The surface that the nanobody covered on its target, a MurR/RpiR family transcriptional regulator from Enterococcus, was largely helical, with a tryptophan set among basic and polar side chains and flanked by loops. All structures and binding outcomes described here were computed, and none was measured.

Target sequence: MLFLTYDPQLNPTELEIYKYISHNIEKVPYMTIRELADEIHFSKTAIWRFCQKFECEGYTDFKFKLKNYLSERKKNSPTKIFR

Starting nanobody: EVQLVESGGGLVQPGGSLRLSCAASGSILSVEIMAWYRQAPGKGRELVAGIDDDGGTDYADSVKGRFTISRDNAKNTLYLQMNSLRPEDTAVYYCAFDIRIDSGNNFKTYWGQGTLVTVSS

The predicted pose of the binder on its target:
Amino acid sequence: MLFLTYDPQLNPTELEIYKYISHNIEKVPYMTIRELADEIHFSKTAIWRFCQKFECEGYTDFKFKLKNYLSERKKNSPTKIFR
Amino acid sequence: EVQLVESGGGLVQPGGSLRLSCAASGSILSVEIMAWYRQAPGKGRELVAGIDDDGGTDYADSVKGRFTISRDNAKNTLYLQMNSLRPEDTAVYYCAFDIRIDSGNNFKTYWGQGTLVTVSS
Repeated sequence: MLFLTYDPQLNPTELEIYKYISHNIEKVPYMTIRELADEIHFSKTAIWRFCQKFECEGYTDFKFKLKNYLSERKKNSPTKIFR
Repeated sequence: EVQLVESGGGLVQPGGSLRLSCAASGSILSVEIMAWYRQAPGKGRELVAGIDDDGGTDYADSVKGRFTISRDNAKNTLYLQMNSLRPEDTAVYYCAFDIRIDSGNNFKTYWGQGTLVTVSS
């Protein structure tokens, strides 16, 4: 579970975005919001809204926090993406 | 420096309409996403509507069919047409722009200071 320390209320669109990111966690930090939107067939606005729900300032901020999470995970130290 | 300024808030009766505007000033490379959020007293901030630079829109279920978001890219201005207003729509409305900050495909979200909308008899 990438970010889930509790179960936020995700609508169906948000759940699909979350599932894709969770299964592609090492790929997503290198994708633009347009590339991700095209890949999962949602609008850029839907992805940006998803990031805001996880307390990121947007997709750029989300990718930065995701990279940090992956870096900390490789050191066997669990790190929450969100605080 | 980029600054966002909301306008168009005010007091309106239930069933009435308001049009909110949000204008950006300063040196702006491009704006990918523009959105409206609102925060009612004692509640968390929630999305109202968003629109991207390709025209893709997203609305909260509570406002679908009543609110229309639009943007003017030449003026870097965001609009919200609010129709059939209800007391539950009473909140401070904030605009947010996700703005390109460099040539490296990096963006930052900027927020306005808010405009109050009161729907009351």

Residues were numbered sequentially along each chain, not by an antibody scheme. In the starting model, the binder's Ile33, Ala35, Tyr37 and Asp98 packed against target Trp48. Acidic residues in CDR1 and CDR2 paired with the target's Arg34, Lys44 and Arg49, while CDR3 met its Glu57 and Thr60. Each variant was built from and compared with the parent sequence, meaning the best design up to that point.

The binder with E32L, in CDR1, was predicted to bind the target more avidly than the parent sequence. Glu32 had packed against target Lys44 and formed a salt bridge with it, whereas leucine lay against target Ile33. Hydrophobic contact was apparently worth more here than the ion pair, perhaps because other acidic residues lay near Lys44. The substitution was kept.

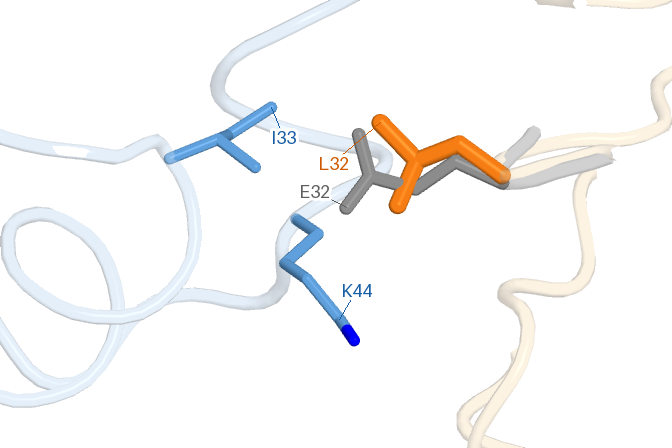
E32L with target Ile33 and Lys44, showing the old side chain in gray, the new one in orange and target residues in blue. Here and below, any dashes link polar atoms that lie close in one sampled model; the text goes by what most predictions agree on, which may be fewer bonds.

Carrying I51Y/D52H/G56P in CDR2, the binder formed a far weaker predicted interaction than its parent. Asp52 had rested against target Lys44, while Ile51 and Gly56 only grazed target Thr45. The variant could not be placed reliably, so removing a charge, adding bulk and restricting the backbone all remained possible causes.

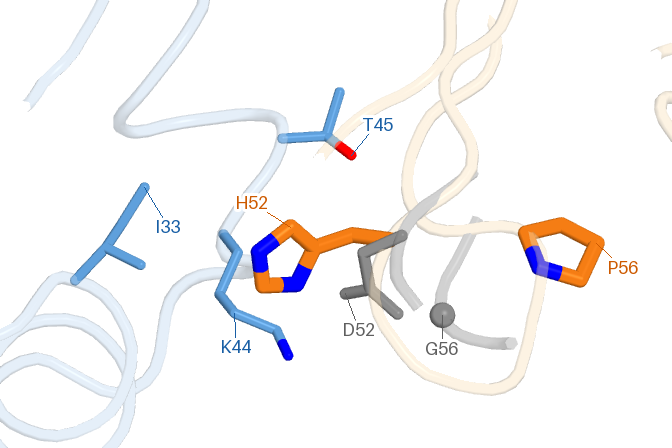
D52H and G56P overlaid on the parent pose, with target Ile33, Lys44 and Thr45.

D54G, in CDR2, yielded a binder expected to grip the target more firmly than its parent. The salt bridge from Asp54 to target Lys44 gave way to marginal contact, but hydrogen bonds appeared from framework Tyr37 to target Gln52 and from binder Asp58 to target Ser43. Glycine may have let the loop settle into a better overall fit. This variant became the parent sequence.

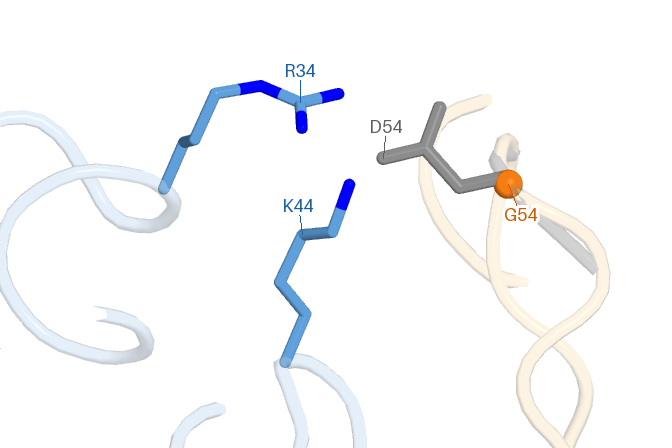
D54G with target Arg34 and Lys44.

Following D98N, in CDR3, the binder was predicted to bind more weakly. Asparagine packed against target Trp48 as aspartate had, and binder Thr109 gained a backbone hydrogen bond to target Glu57. These contacts did not explain the decline, and Asp98 was retained.

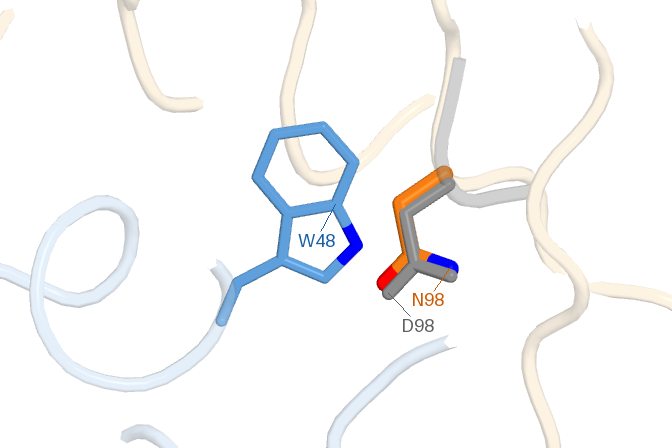
D98N with target Trp48.

The binder with L32E/G56I/D98H was expected to bind far less avidly than the parent sequence. Leu32 had contacted target Ile33 and Asp98 target Trp48, while Gly56 had no lasting contact. No dependable pose emerged. Reversing the favorable leucine substitution probably contributed, but its share could not be separated from the others.

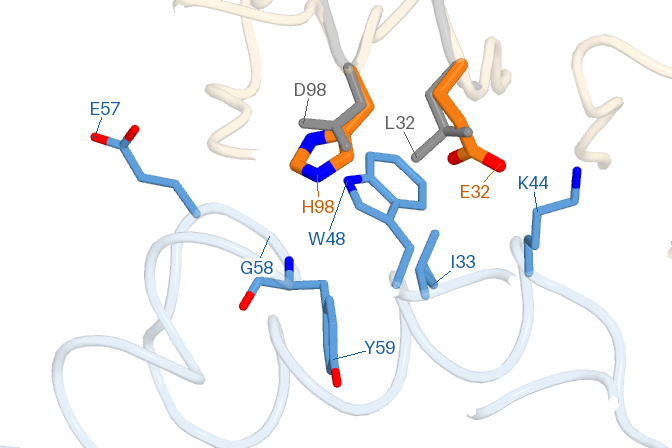
L32E and D98H overlaid on the parent pose, with target residues including Ile33, Lys44 and Trp48.

Carrying L32F/I33L/N105A, the binder formed a much weaker modelled interaction than its parent. In CDR1, Leu32 had lain against target Ile33, and the binder's own Ile33 against target Lys44 and Trp48. Asn105, in CDR3, had only brushed target Thr32 and Thr60. Reshaping adjacent hydrophobic side chains may have spoiled their fit, although the pose was too uncertain to tell.

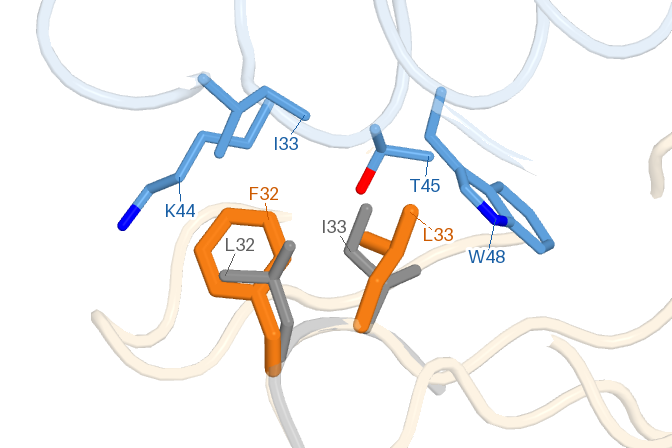
L32F and I33L overlaid on the parent pose, with target Ile33, Lys44, Thr45 and Trp48.

S103A/G104Y/F107Y, all in CDR3, yielded a binder predicted to grip the target more firmly than its parent. Positions 103 and 104 made no persistent target contact before or after, and Tyr107 preserved the backbone hydrogen bond from Phe107 to target Thr60. The contacts thus left the gain unexplained, though an effect on loop conformation was plausible. All three substitutions were carried forward.

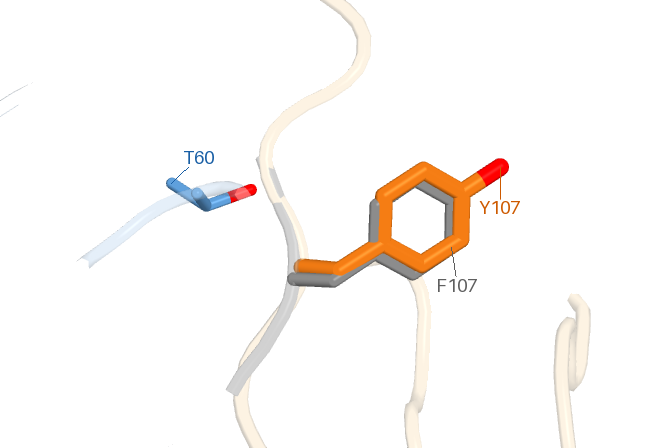
F107Y with target Thr60.

Following the reversion G54D, computed binding was much weaker. Where glycine had scarcely reached target Lys44, aspartate formed salt bridges with both Arg34 and Lys44, but binder Asp58 lost its hydrogen bond to target Ser43. This mirrored D54G and suggested that ion pairing at position 54 came at the expense of the fit elsewhere in CDR2.

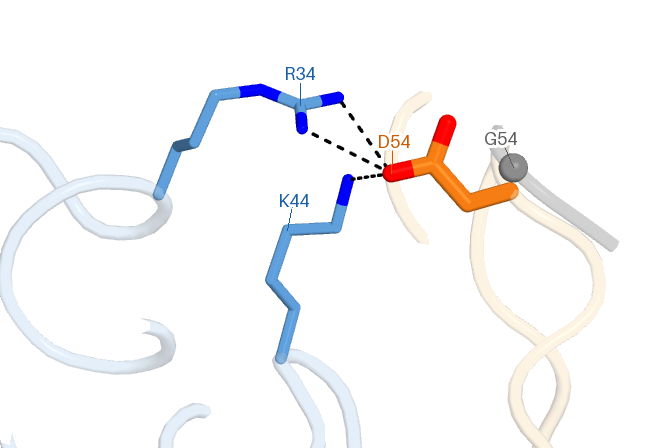
G54D with target Arg34 and Lys44.

The binder with I33V/G50L/N105R was predicted to bind far less avidly than the parent sequence. Binder Ile33 had packed against target Lys44 and Trp48, while Gly50 skimmed target Thr45 and Asn105 skimmed target Thr32 and Thr60. No reliable complex was obtained. Valine may have left a gap, or the larger leucine and arginine may have crowded the interface.

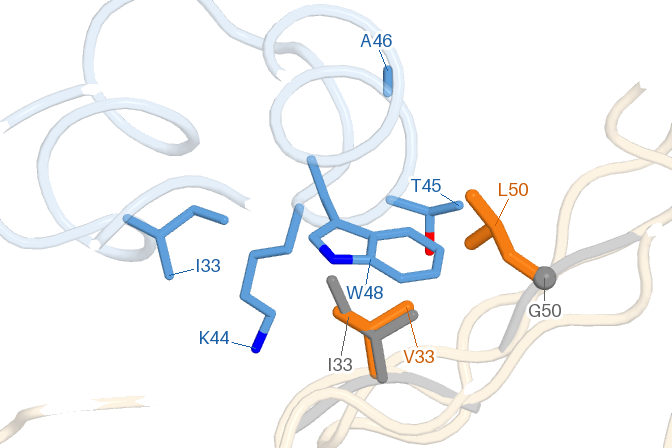
I33V and G50L overlaid on the parent pose, with target residues including Lys44, Thr45 and Trp48.

Carrying D98N, now alongside the CDR3 substitutions, the binder formed a far weaker predicted interaction than its parent. Packing against target Trp48 again persisted and offered no explanation. Because the amide closely resembles aspartate in shape, its poorer showing in both backgrounds suggested a role for the carboxylate, possibly in organizing CDR3.

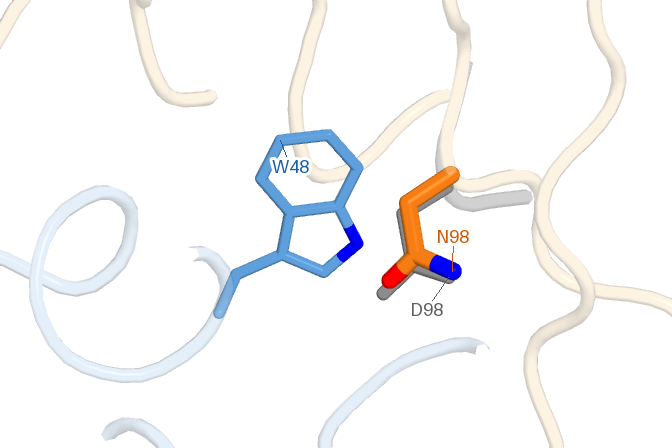
D98N with target Trp48.

N106S, in CDR3, yielded a binder expected to grip the target much less firmly than its parent. Asn106 had packed against target Thr60, which the shorter serine hardly reached, and binder Thr109 no longer packed against target Glu57. The length of asparagine appeared to help seat this stretch of CDR3.

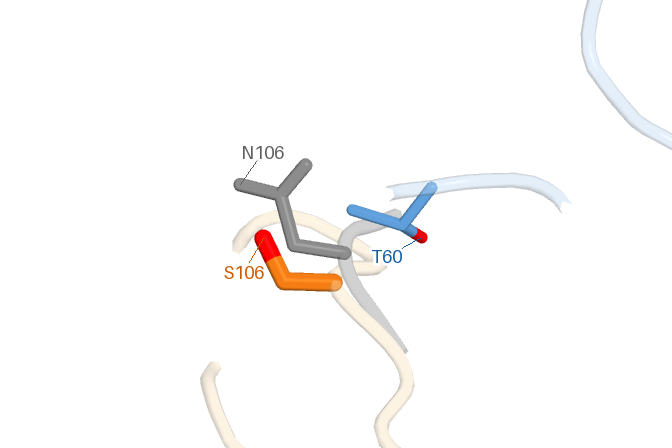
N106S with target Thr60.

Following Y107G, the binder was modelled to bind far more weakly. The backbone hydrogen bond to target Thr60 dwindled to a glancing contact, and a new bond from binder Asp58 to the backbone of target Ala46 did not compensate. Since both phenylalanine and tyrosine had supported the Thr60 bond, a bulky ring probably held the main chain in position, as flexible glycine could not.

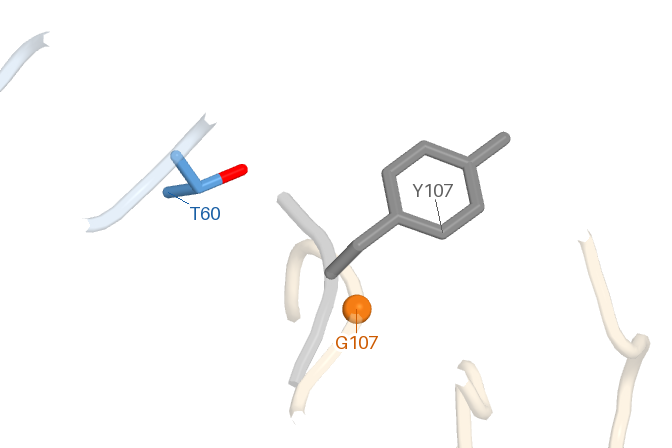
Y107G with target Thr60.

The binder with I33L alone was predicted to bind less avidly than the parent sequence. Leucine kept isoleucine's contacts with target Lys44 and Trp48 and added Thr45. However, binder Leu32 lost its packing against target Ile33, and binder Tyr37 its packing against Trp48. Moving the side-chain branch point seemed to disturb the neighboring contacts.

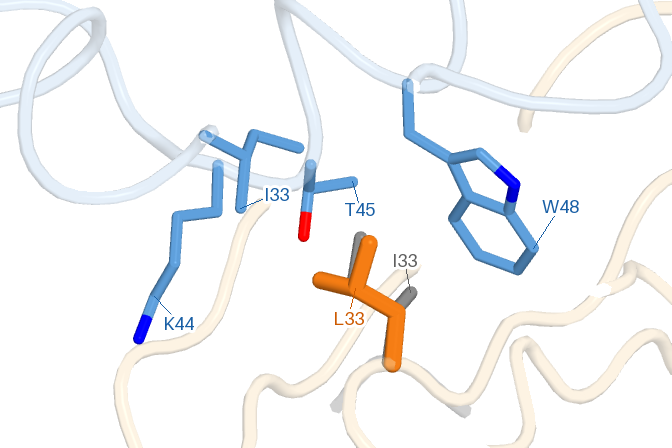
I33L with target Ile33, Lys44, Thr45 and Trp48.

Carrying L32W/D53G/Y107F, the binder formed a much weaker computed interaction than its parent. The replaced residues had supplied packing against target Ile33, a salt bridge to target Lys44 and the backbone bond to target Thr60, respectively. The variant had no well-defined pose. Phe107 had made that bond in earlier designs, so the bulky tryptophan or the lost charge seemed likelier causes, though neither was tested alone.

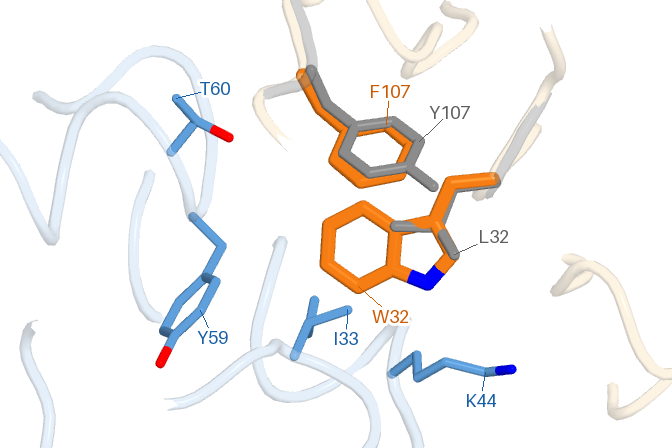
L32W and Y107F overlaid on the parent pose, with target Ile33, Lys44, Tyr59 and Thr60.

A35S/D58K/N105R yielded a binder predicted to grip the target far less firmly than its parent. Ala35 had packed against target Trp48, Asp58 had bonded to target Ser43 and lain against Thr45, and Asn105 had been peripheral. Placement on the target was uncertain. Added positive charge near a basic surface, or a hydroxyl beside the tryptophan, could have been responsible.

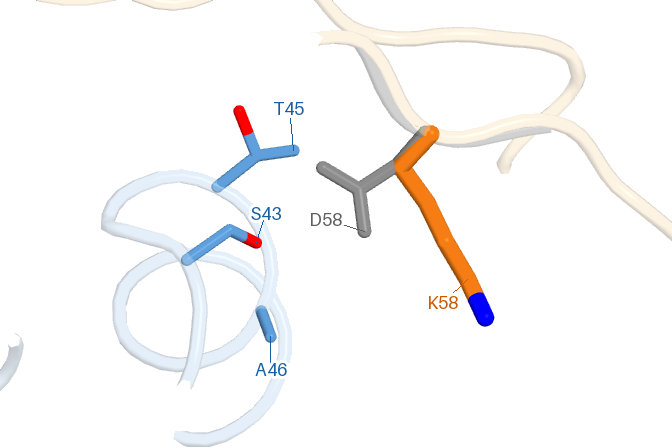
D58K overlaid on the parent pose, with target Ser43, Thr45 and Ala46.

Following I33M/G50L/D52E, the binder was expected to bind much more weakly. Binder Ile33 and Asp52 had both packed against target Lys44, with Ile33 also meeting Trp48, and Gly50 had lightly touched target Thr45. All three replacements were longer and may not have fitted, but no trustworthy pose was available to confirm this.

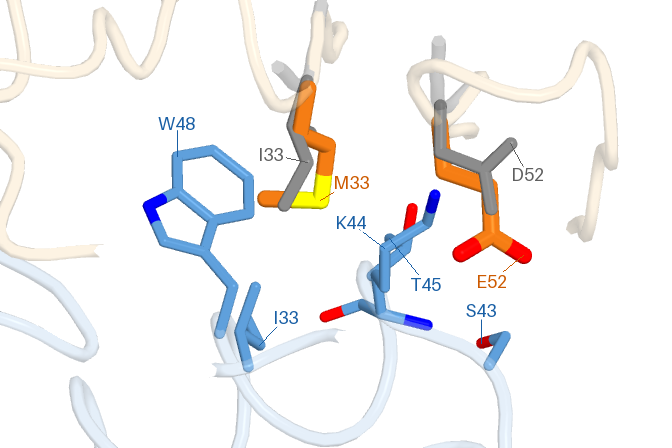
I33M and D52E overlaid on the parent pose, with target residues including Lys44, Thr45 and Trp48.

The best design carried E32L/D54G/S103A/G104Y/F107Y. It was predicted to bind far more strongly than the starting nanobody, with a confidently modelled interface.

Final sequence: EVQLVESGGGLVQPGGSLRLSCAASGSILSVLIMAWYRQAPGKGRELVAGIDDGGGTDYADSVKGRFTISRDNAKNTLYLQMNSLRPEDTAVYYCAFDIRIDAYNNYKTYWGQGTLVTVSS

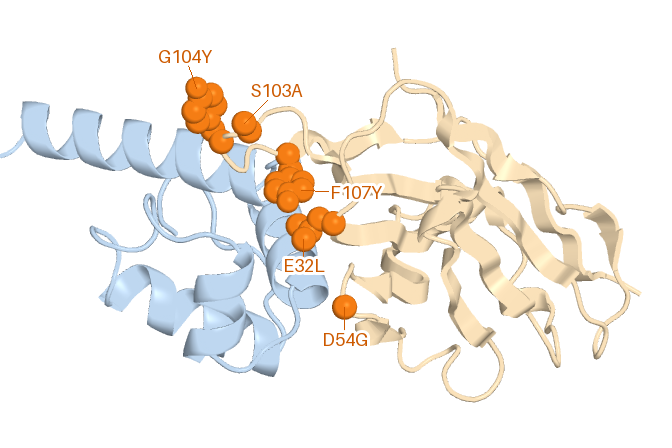
The final complex, with the target in pale blue, the binder in pale orange and side chains that differ from the start as orange spheres.

Overall, the predictions favored close packing around target Trp48, provided by the binder's Ile33, Ala35, Tyr37, Ala96, Asp98 and Thr109. Isoleucine was preferred to leucine at 33, and aspartate to asparagine at 98. Binder Leu32 suited target Ile33, and framework Leu47 lay against target Arg49. In CDR2, the best design kept Asp52 and Asp53 at target Lys44 and Asp58 at target Ser43, with glycine favored at 54. In CDR3, Asn106 and an aromatic residue at 107 were favored at target Thr60, while Lys108 and Thr109 engaged target Glu57.

The predictions argued against acidic residues at binder positions 32 and 54, despite their salt bridges, and against shortening the side chains at 106 and 107. Variants that enlarged Gly50 or Gly56 or introduced Arg105 also fared poorly, although those substitutions were only examined in combination with others.